# Side-chain requirements of a nanobody against a bacterial methylated-DNA–protein-cysteine methyltransferase

Target sequence: MKYTRKYNSPIGLLTLASDGDSLTGLWIEGQAYFPKIDQTVLKKDDLPIFHETISWLETYFQGENPGFIPPISLKGTEFRKQVWNVLAEIPYGELITYGEIARQVSQNKNGKYVSPRAVGGAVGHNPISIIIPCHRVIGVDNRLTGYAGGLDVKIKLLEYEKIDSSRYRR

Starting nanobody sequence: QLQLVESGGGLVQAGGSMRLSCAASGSLAGYQVGWHRQAPGKQRELVAAIRESTTYYDDSVKGRFTISRDNTKNTVYLQMNSLKVEDTAVYYCARFEFRLGITKFYWGQGTQVTVSS

In silico complex, binder last:
Amino acid sequence: MKYTRKYNSPIGLLTLASDGDSLTGLWIEGQAYFPKIDQTVLKKDDLPIFHETISWLETYFQGENPGFIPPISLKGTEFRKQVWNVLAEIPYGELITYGEIARQVSQNKNGKYVSPRAVGGAVGHNPISIIIPCHRVIGVDNRLTGYAGGLDVKIKLLEYEKIDSSRYRR
Amino acid sequence: QLQLVESGGGLVQAGGSMRLSCAASGSLAGYQVGWHRQAPGKQRELVAAIRESTTYYDDSVKGRFTISRDNTKNTVYLQMNSLKVEDTAVYYCARFEFRLGITKFYWGQGTQVTVSS
Repeated sequence: MKYTRKYNSPIGLLTLASDGDSLTGLWIEGQAYFPKIDQTVLKKDDLPIFHETISWLETYFQGENPGFIPPISLKGTEFRKQVWNVLAEIPYGELITYGEIARQVSQNKNGKYVSPRAVGGAVGHNPISIIIPCHRVIGVDNRLTGYAGGLDVKIKLLEYEKIDSSRYRR
Repeated sequence: QLQLVESGGGLVQAGGSMRLSCAASGSLAGYQVGWHRQAPGKQRELVAAIRESTTYYDDSVKGRFTISRDNTKNTVYLQMNSLKVEDTAVYYCARFEFRLGITKFYWGQGTQVTVSS
């Protein structure tokens, strides 16, 4: 990442990161796996990618589907990237299980077994909170299980998407 | 290789209307498609996008611009109404695909839109 910007959101302070053209990070203050930001990284509020991302976030926090994915460029293992690809396709207002993600990733690996626990690790290391929608992933029996930003934040995100969170177990 | 060709640009008076078209040499179905613009001396920025039936508009064009697509013709459109001088830019069509951690863009060559006062 070369550039960052802060954004005050209804779920807390967000940090956006970019290489100049693409979003490379979006983190919730205090979340798990929040990266250390090197002193060489510049604050820059006026990048078009940050404007696009903030416009996306503003639409989202108005309770609407933004309808697009901003340009993204991520680093990670091939397995993590496959999981993040499945996450990115989860429709707005819909949920899937870790097992269903594992099944889809397995299909892309010619049927090789993929453990739901390994999927959980990749889901938790999602570098683009909200836009790559790991909050839309649940466990069996409607369990919320976890979220890098904490379960209270996960519940708020689901409620913005008009999901009745009282139907799901902590 | 996928090719995108924009058309419909030109000179228009402020308050006027214009429709841009973007014809693709391959399928647009299931992909995010958008219009970006680049004004002189500025960076390229997203104007409107469509993915299936869901649309996005930048605040500067909401209520004035409409994006639509015809998957049978592999074509995407941008209807621009109530044009302002600030809308003067080169407009680029793009097909956008996020895959394996990276967004890949297929860009057209652009079409100039000039709005005169």

The site on the methyltransferase centred on a loop running from N65 to L74, flanked by helical residues from P48 to T59 and from K81 to E89. In the starting design, binder residues Q32, L46, A49 and Y56 gathered around target F68, while CDR3 formed backbone hydrogen bonds with target I72 and L74. Residues are numbered sequentially along each chain, without an antibody scheme.

All structures and effects on binding were computed predictions, not measurements. Each variant was made from the running best and compared with it.

## Polar contacts along the site

The first substitution, R51L in CDR2, replaced an arginine that formed a salt bridge with target E89. If tested, the variant would be expected to fall far behind the starting design. No reliable binding pose emerged, so the cause could only be inferred: leucine offered no positive charge to complement the glutamate.

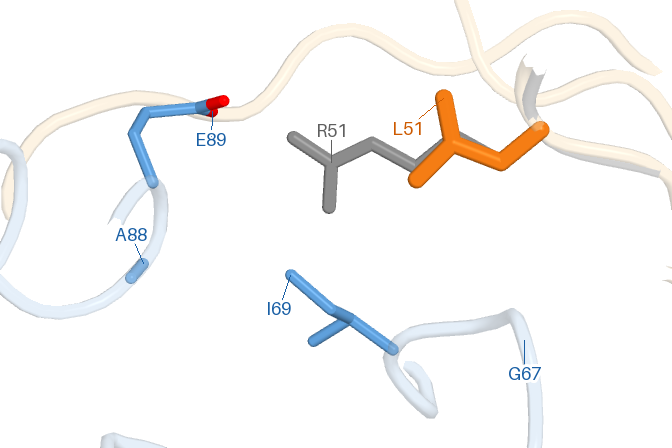
R51L laid onto the earlier pose near target G67, I69, A88 and E89, with the old side chain gray, the new one orange and target residues blue. These views use one predicted model apiece and draw its polar contacts as dashes; only those that persist from model to model count as bonds in the text.

G101T added a side chain to a CDR3 glycine whose backbone hydrogen-bonded to that of target L74. The prediction marked it as probably a much worse binder. The nanobody could not be placed with confidence. Threonine branches close to the backbone and may have disturbed the loop's conformation in this design.

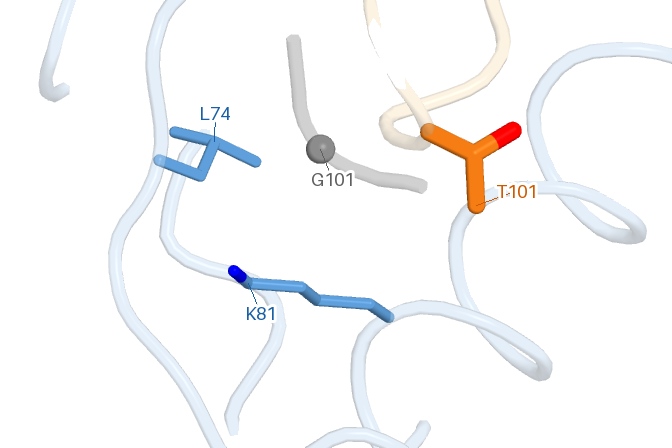
G101T laid onto the earlier pose, with target L74 and K81.

Q32L altered a CDR1 glutamine that lay against target F68 and hydrogen-bonded to the backbone of I69. Predicted affinity was sharply lowered, and the binding geometry was again uncertain. Leucine is similar in size but cannot make that hydrogen bond, which suggested that the amide mattered.

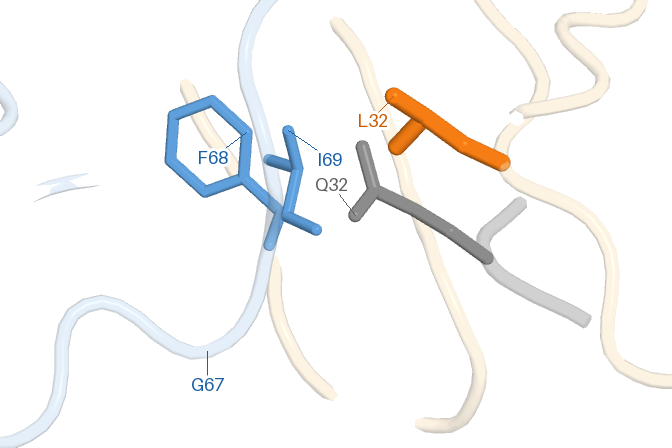
Q32L with target G67, F68 and I69.

## The central loop and its margins

F96Y added a hydroxyl to a CDR3 ring that only grazed target I69. This variant was predicted to come out far ahead of the starting design and became the running best. The tyrosine made only light contact with target I69 and P71, too little to explain so large a gain.

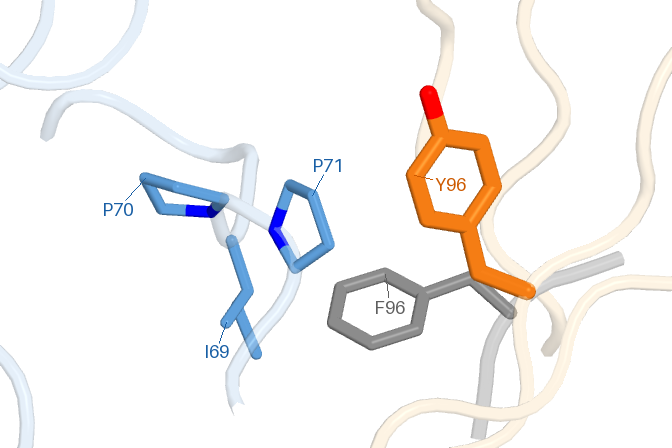
F96Y with target I69, P70 and P71.

With Y96 carried forward, R51K exchanged one basic residue for another at a position that now only brushed target G67 and I69. The change was modelled as probably neutral and was not kept. Lysine made the same light contacts; set beside R51L, this suggested that a long, positively charged side chain was sufficient.

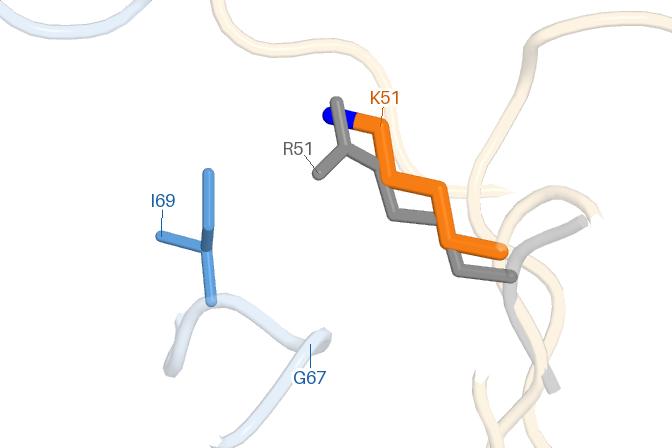
R51K with target G67 and I69.

Y56R+F105D replaced two aromatic residues with charged ones. Y56 in CDR2 had rested on target S55 and F68, and F105 in CDR3 on target P71. Computed affinity fell steeply, and no dependable pose remained. Charges were probably ill suited to these largely nonpolar contacts, although neither substitution could be blamed individually.

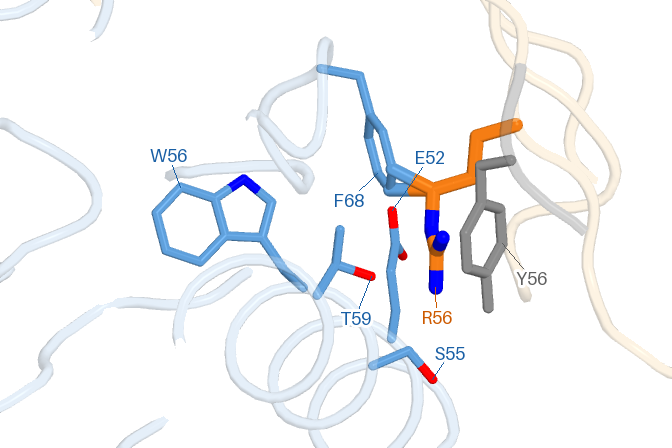
Y56R with target E52, S55, W56, T59 and F68.

T103Q changed a CDR3 threonine that sat against target P71 and hydrogen-bonded to the backbone of I72 through both its own backbone and its hydroxyl. The variant was expected to trail the running best by a wide margin. Glutamine found no stable contact, and binder L100 lost its contact with target Q82 and its backbone hydrogen bond to N85. A new backbone hydrogen bond from binder L46 to target E52 did not compensate. The short threonine side chain probably helped hold CDR3 in register.

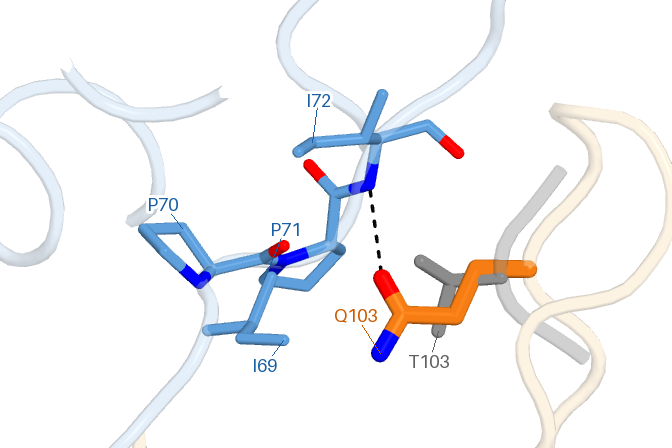
T103Q with target I69, P70, P71 and I72.

T54S removed a methyl group from the CDR2 residue lying against target G67. The prediction indicated a probably neutral change, and T54 stayed. Serine preserved the contact, so the methyl appeared dispensable.

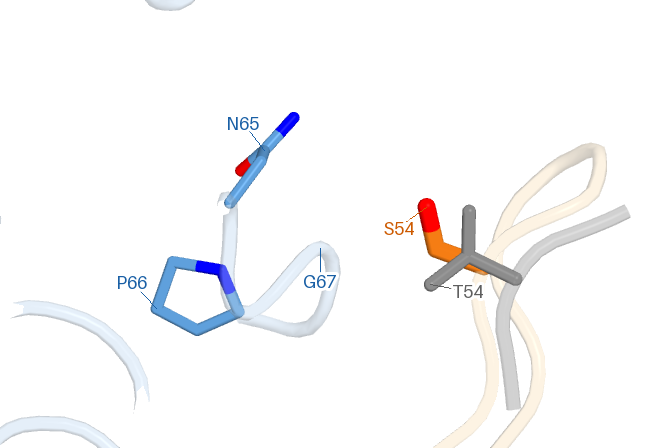
T54S with target N65, P66 and G67.

Y56F removed the hydroxyl from the ring touching target S55 and F68. Predicted affinity was neither appreciably raised nor lowered, and the running best was unchanged. Phenylalanine kept both contacts, suggesting that the hydroxyl added little. Binder D59 also came close to the like-charged target E58, without an evident net cost.

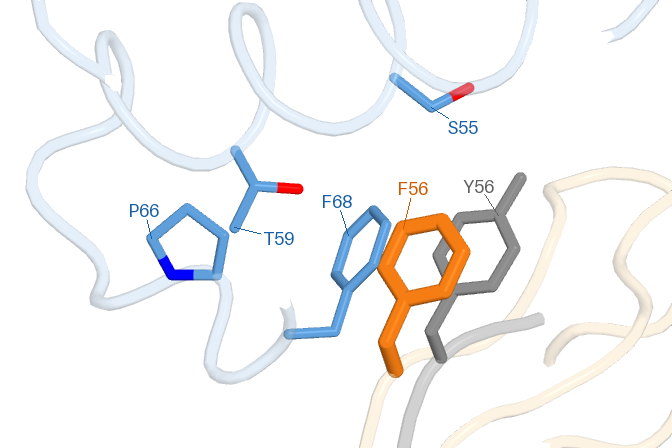
Y56F with target S55, T59, P66 and F68.

F98P put proline in place of a CDR3 phenylalanine that packed against target I72 and A88. In a test, it would be expected to finish far behind the running best. Proline contacted target E89 instead, and the interface shifted. Binder Y56 lost target S55, and L100 lost Q82 and its hydrogen bond to N85, while binder L46, Y96 and I102 gained contacts with target E52, I69 and L74, respectively. Both the lost packing on I72 and proline's constrained backbone may have contributed.

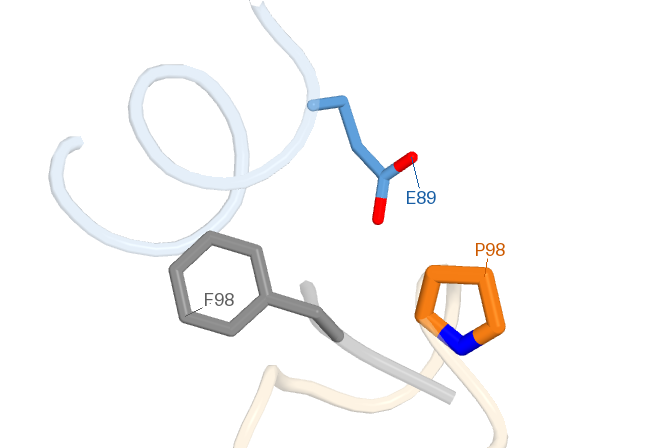
F98P with target E89, the old binder laid onto the new pose.

T54N introduced an amide at the position touching target G67. It was predicted to be roughly neutral and was not adopted. Asparagine maintained the contact, as serine had, suggesting that several small polar residues could serve here.

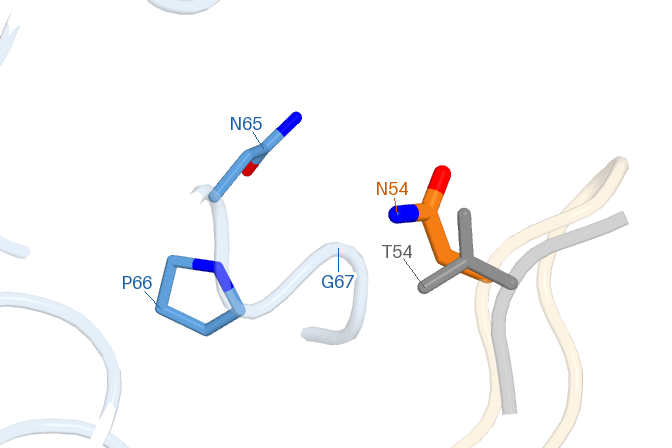
T54N with target N65, P66 and G67.

Y56H replaced the tyrosine on target S55 and F68 with a smaller, more polar ring. Modelled affinity was raised, and the variant became the running best. Histidine kept the contact with F68 but not with S55, and binder D59 again approached target E58. A compact ring may have fitted better beside F68, although the contacts did not establish why.

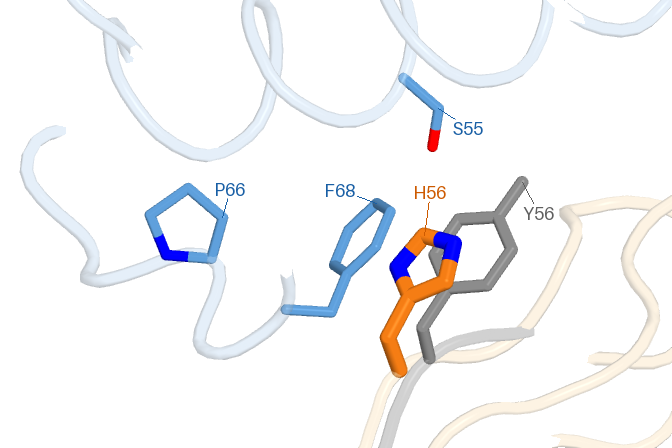
Y56H with target S55, P66 and F68.

H56Y+K104N restored tyrosine in place of the histidine on target F68 and changed a CDR3 lysine that had no persistent target contact. The pair was predicted to come out behind the running best. Tyrosine regained target S55, binder D59 moved away from target E58, and N104 remained unengaged. The result agreed with a preference for histidine at 56, though an effect of K104N could not be excluded.

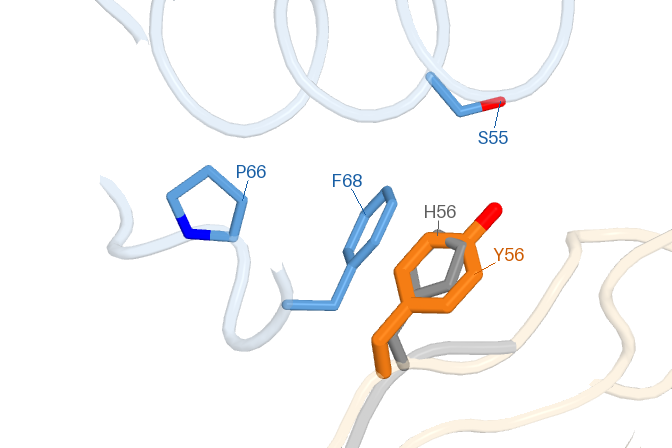
H56Y with target S55, P66 and F68.

R51K was then made in the design carrying H56 and Y96, where the arginine lightly touched target G67 and I69. The prediction was for little change, and R51 was retained. Lysine grazed target G67 and E89, consistent with either basic residue being acceptable.

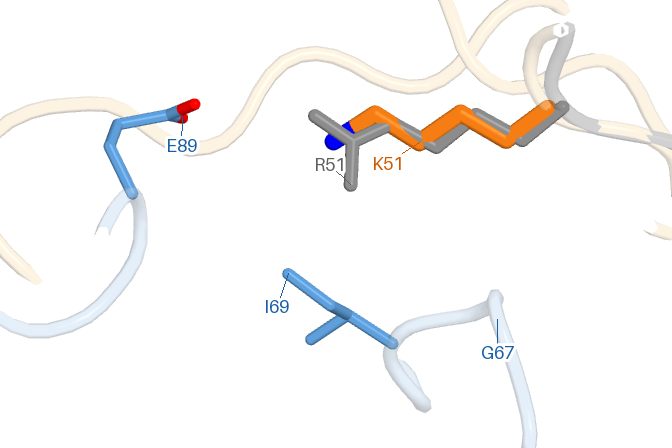
R51K with target G67, I69 and E89.

## CDR3 against the target loop and adjoining helix

I102M substituted an unbranched side chain for an isoleucine in marginal contact with target I72 and S73. Computed affinity was essentially unchanged, and the substitution was not carried forward. Methionine made the same slight contacts, suggesting that neither side chain contributed much.

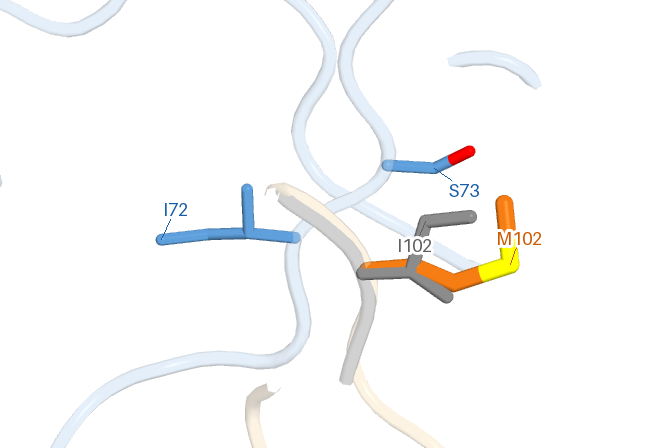
I102M with target I72 and S73.

F98L+F105L exchanged two phenylalanines for leucines; the first had lain against target I72 and A88, the second against P71. This variant was expected to outperform the running best and replaced it. L98 kept the contact with I72, whereas L105 only skimmed P71. Binder Y96 now packed against target P71, and framework E45 against target P48. The smaller side chains may have let the nanobody settle more closely, but their separate effects were not resolved.

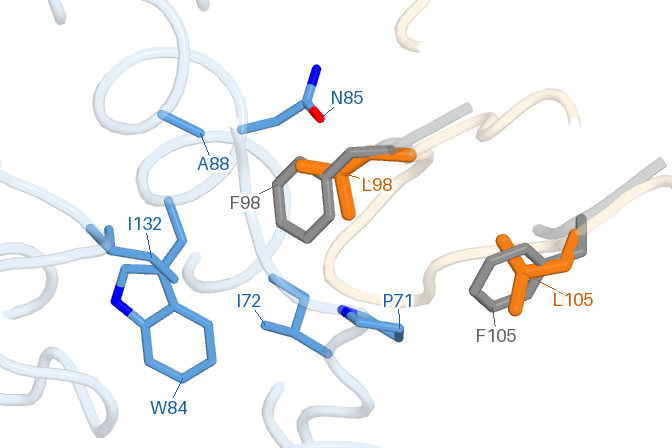
F98L+F105L with target P71, I72, W84, N85, A88 and I132.

R51K+G101L changed an arginine that now packed against target G67 and I69 and formed a salt bridge with E89, together with the glycine paired with the backbone of target L74. The combination was modelled as probably neutral and was not kept. L101 preserved the backbone hydrogen bond and contacted target I72, L74, K81, W84 and N85. However, K51 lacked the salt bridge, binder L100 lost target K81 and Q82, and binder E45 lost target P48, so gains and losses may have cancelled. Position 101 could evidently accept a side chain; the contrast with G101T might have reflected threonine's branching or the different background.

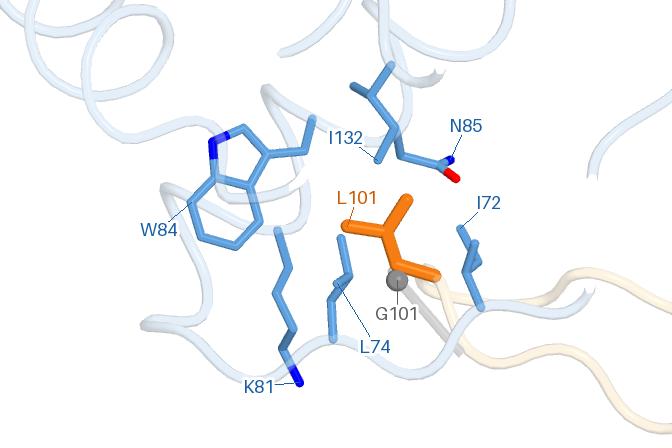
G101L with target I72, L74, K81, W84, N85 and I132.

## The interface as a whole

The best design overall carried Y56H+F96Y+F98L+F105L. It was predicted to bind far better than the starting nanobody, with a confidently modelled interface.

Final sequence: QLQLVESGGGLVQAGGSMRLSCAASGSLAGYQVGWHRQAPGKQRELVAAIRESTTHYDDSVKGRFTISRDNTKNTVYLQMNSLKVEDTAVYYCARYELRLGITKLYWGQGTQVTVSS

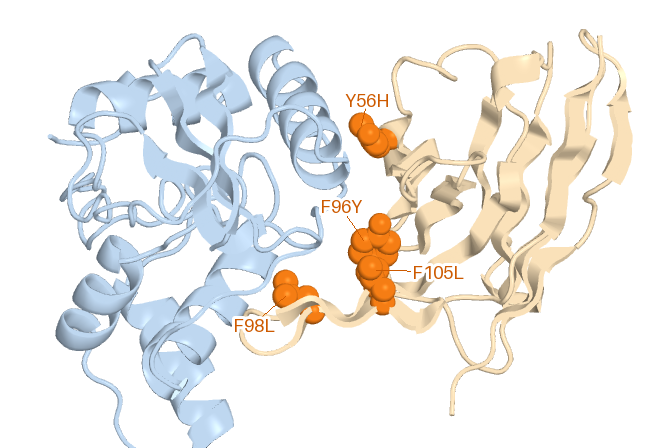
The whole final complex, with the target pale blue, the binder pale orange and side chains that differ from the start as orange spheres.

The predictions favored a binder that enclosed target F68 and hydrogen-bonded to the backbone of the loop that followed. Around F68, this meant glutamine at binder position 32 to reach the I69 backbone, alongside the nonpolar L46 and A49, which were never varied. Position 56 suited a ring, preferably histidine; position 54 accepted small polar residues; and position 51, near target E89, suited arginine or lysine.

In CDR3, the predictions favored tyrosine at 96 beside target P71, a hydrophobic residue at 98 against I72, and threonine at 103 bonded to the I72 backbone. Leucines at 98 and 105 were preferred as a pair to phenylalanines, and glycine or leucine at 101 maintained the backbone pairing with target L74. The predictions disfavored leucine at 32 or 51, proline at 98, glutamine at 103, charges introduced together at 56 and 105, and, at least in the starting design, threonine at 101.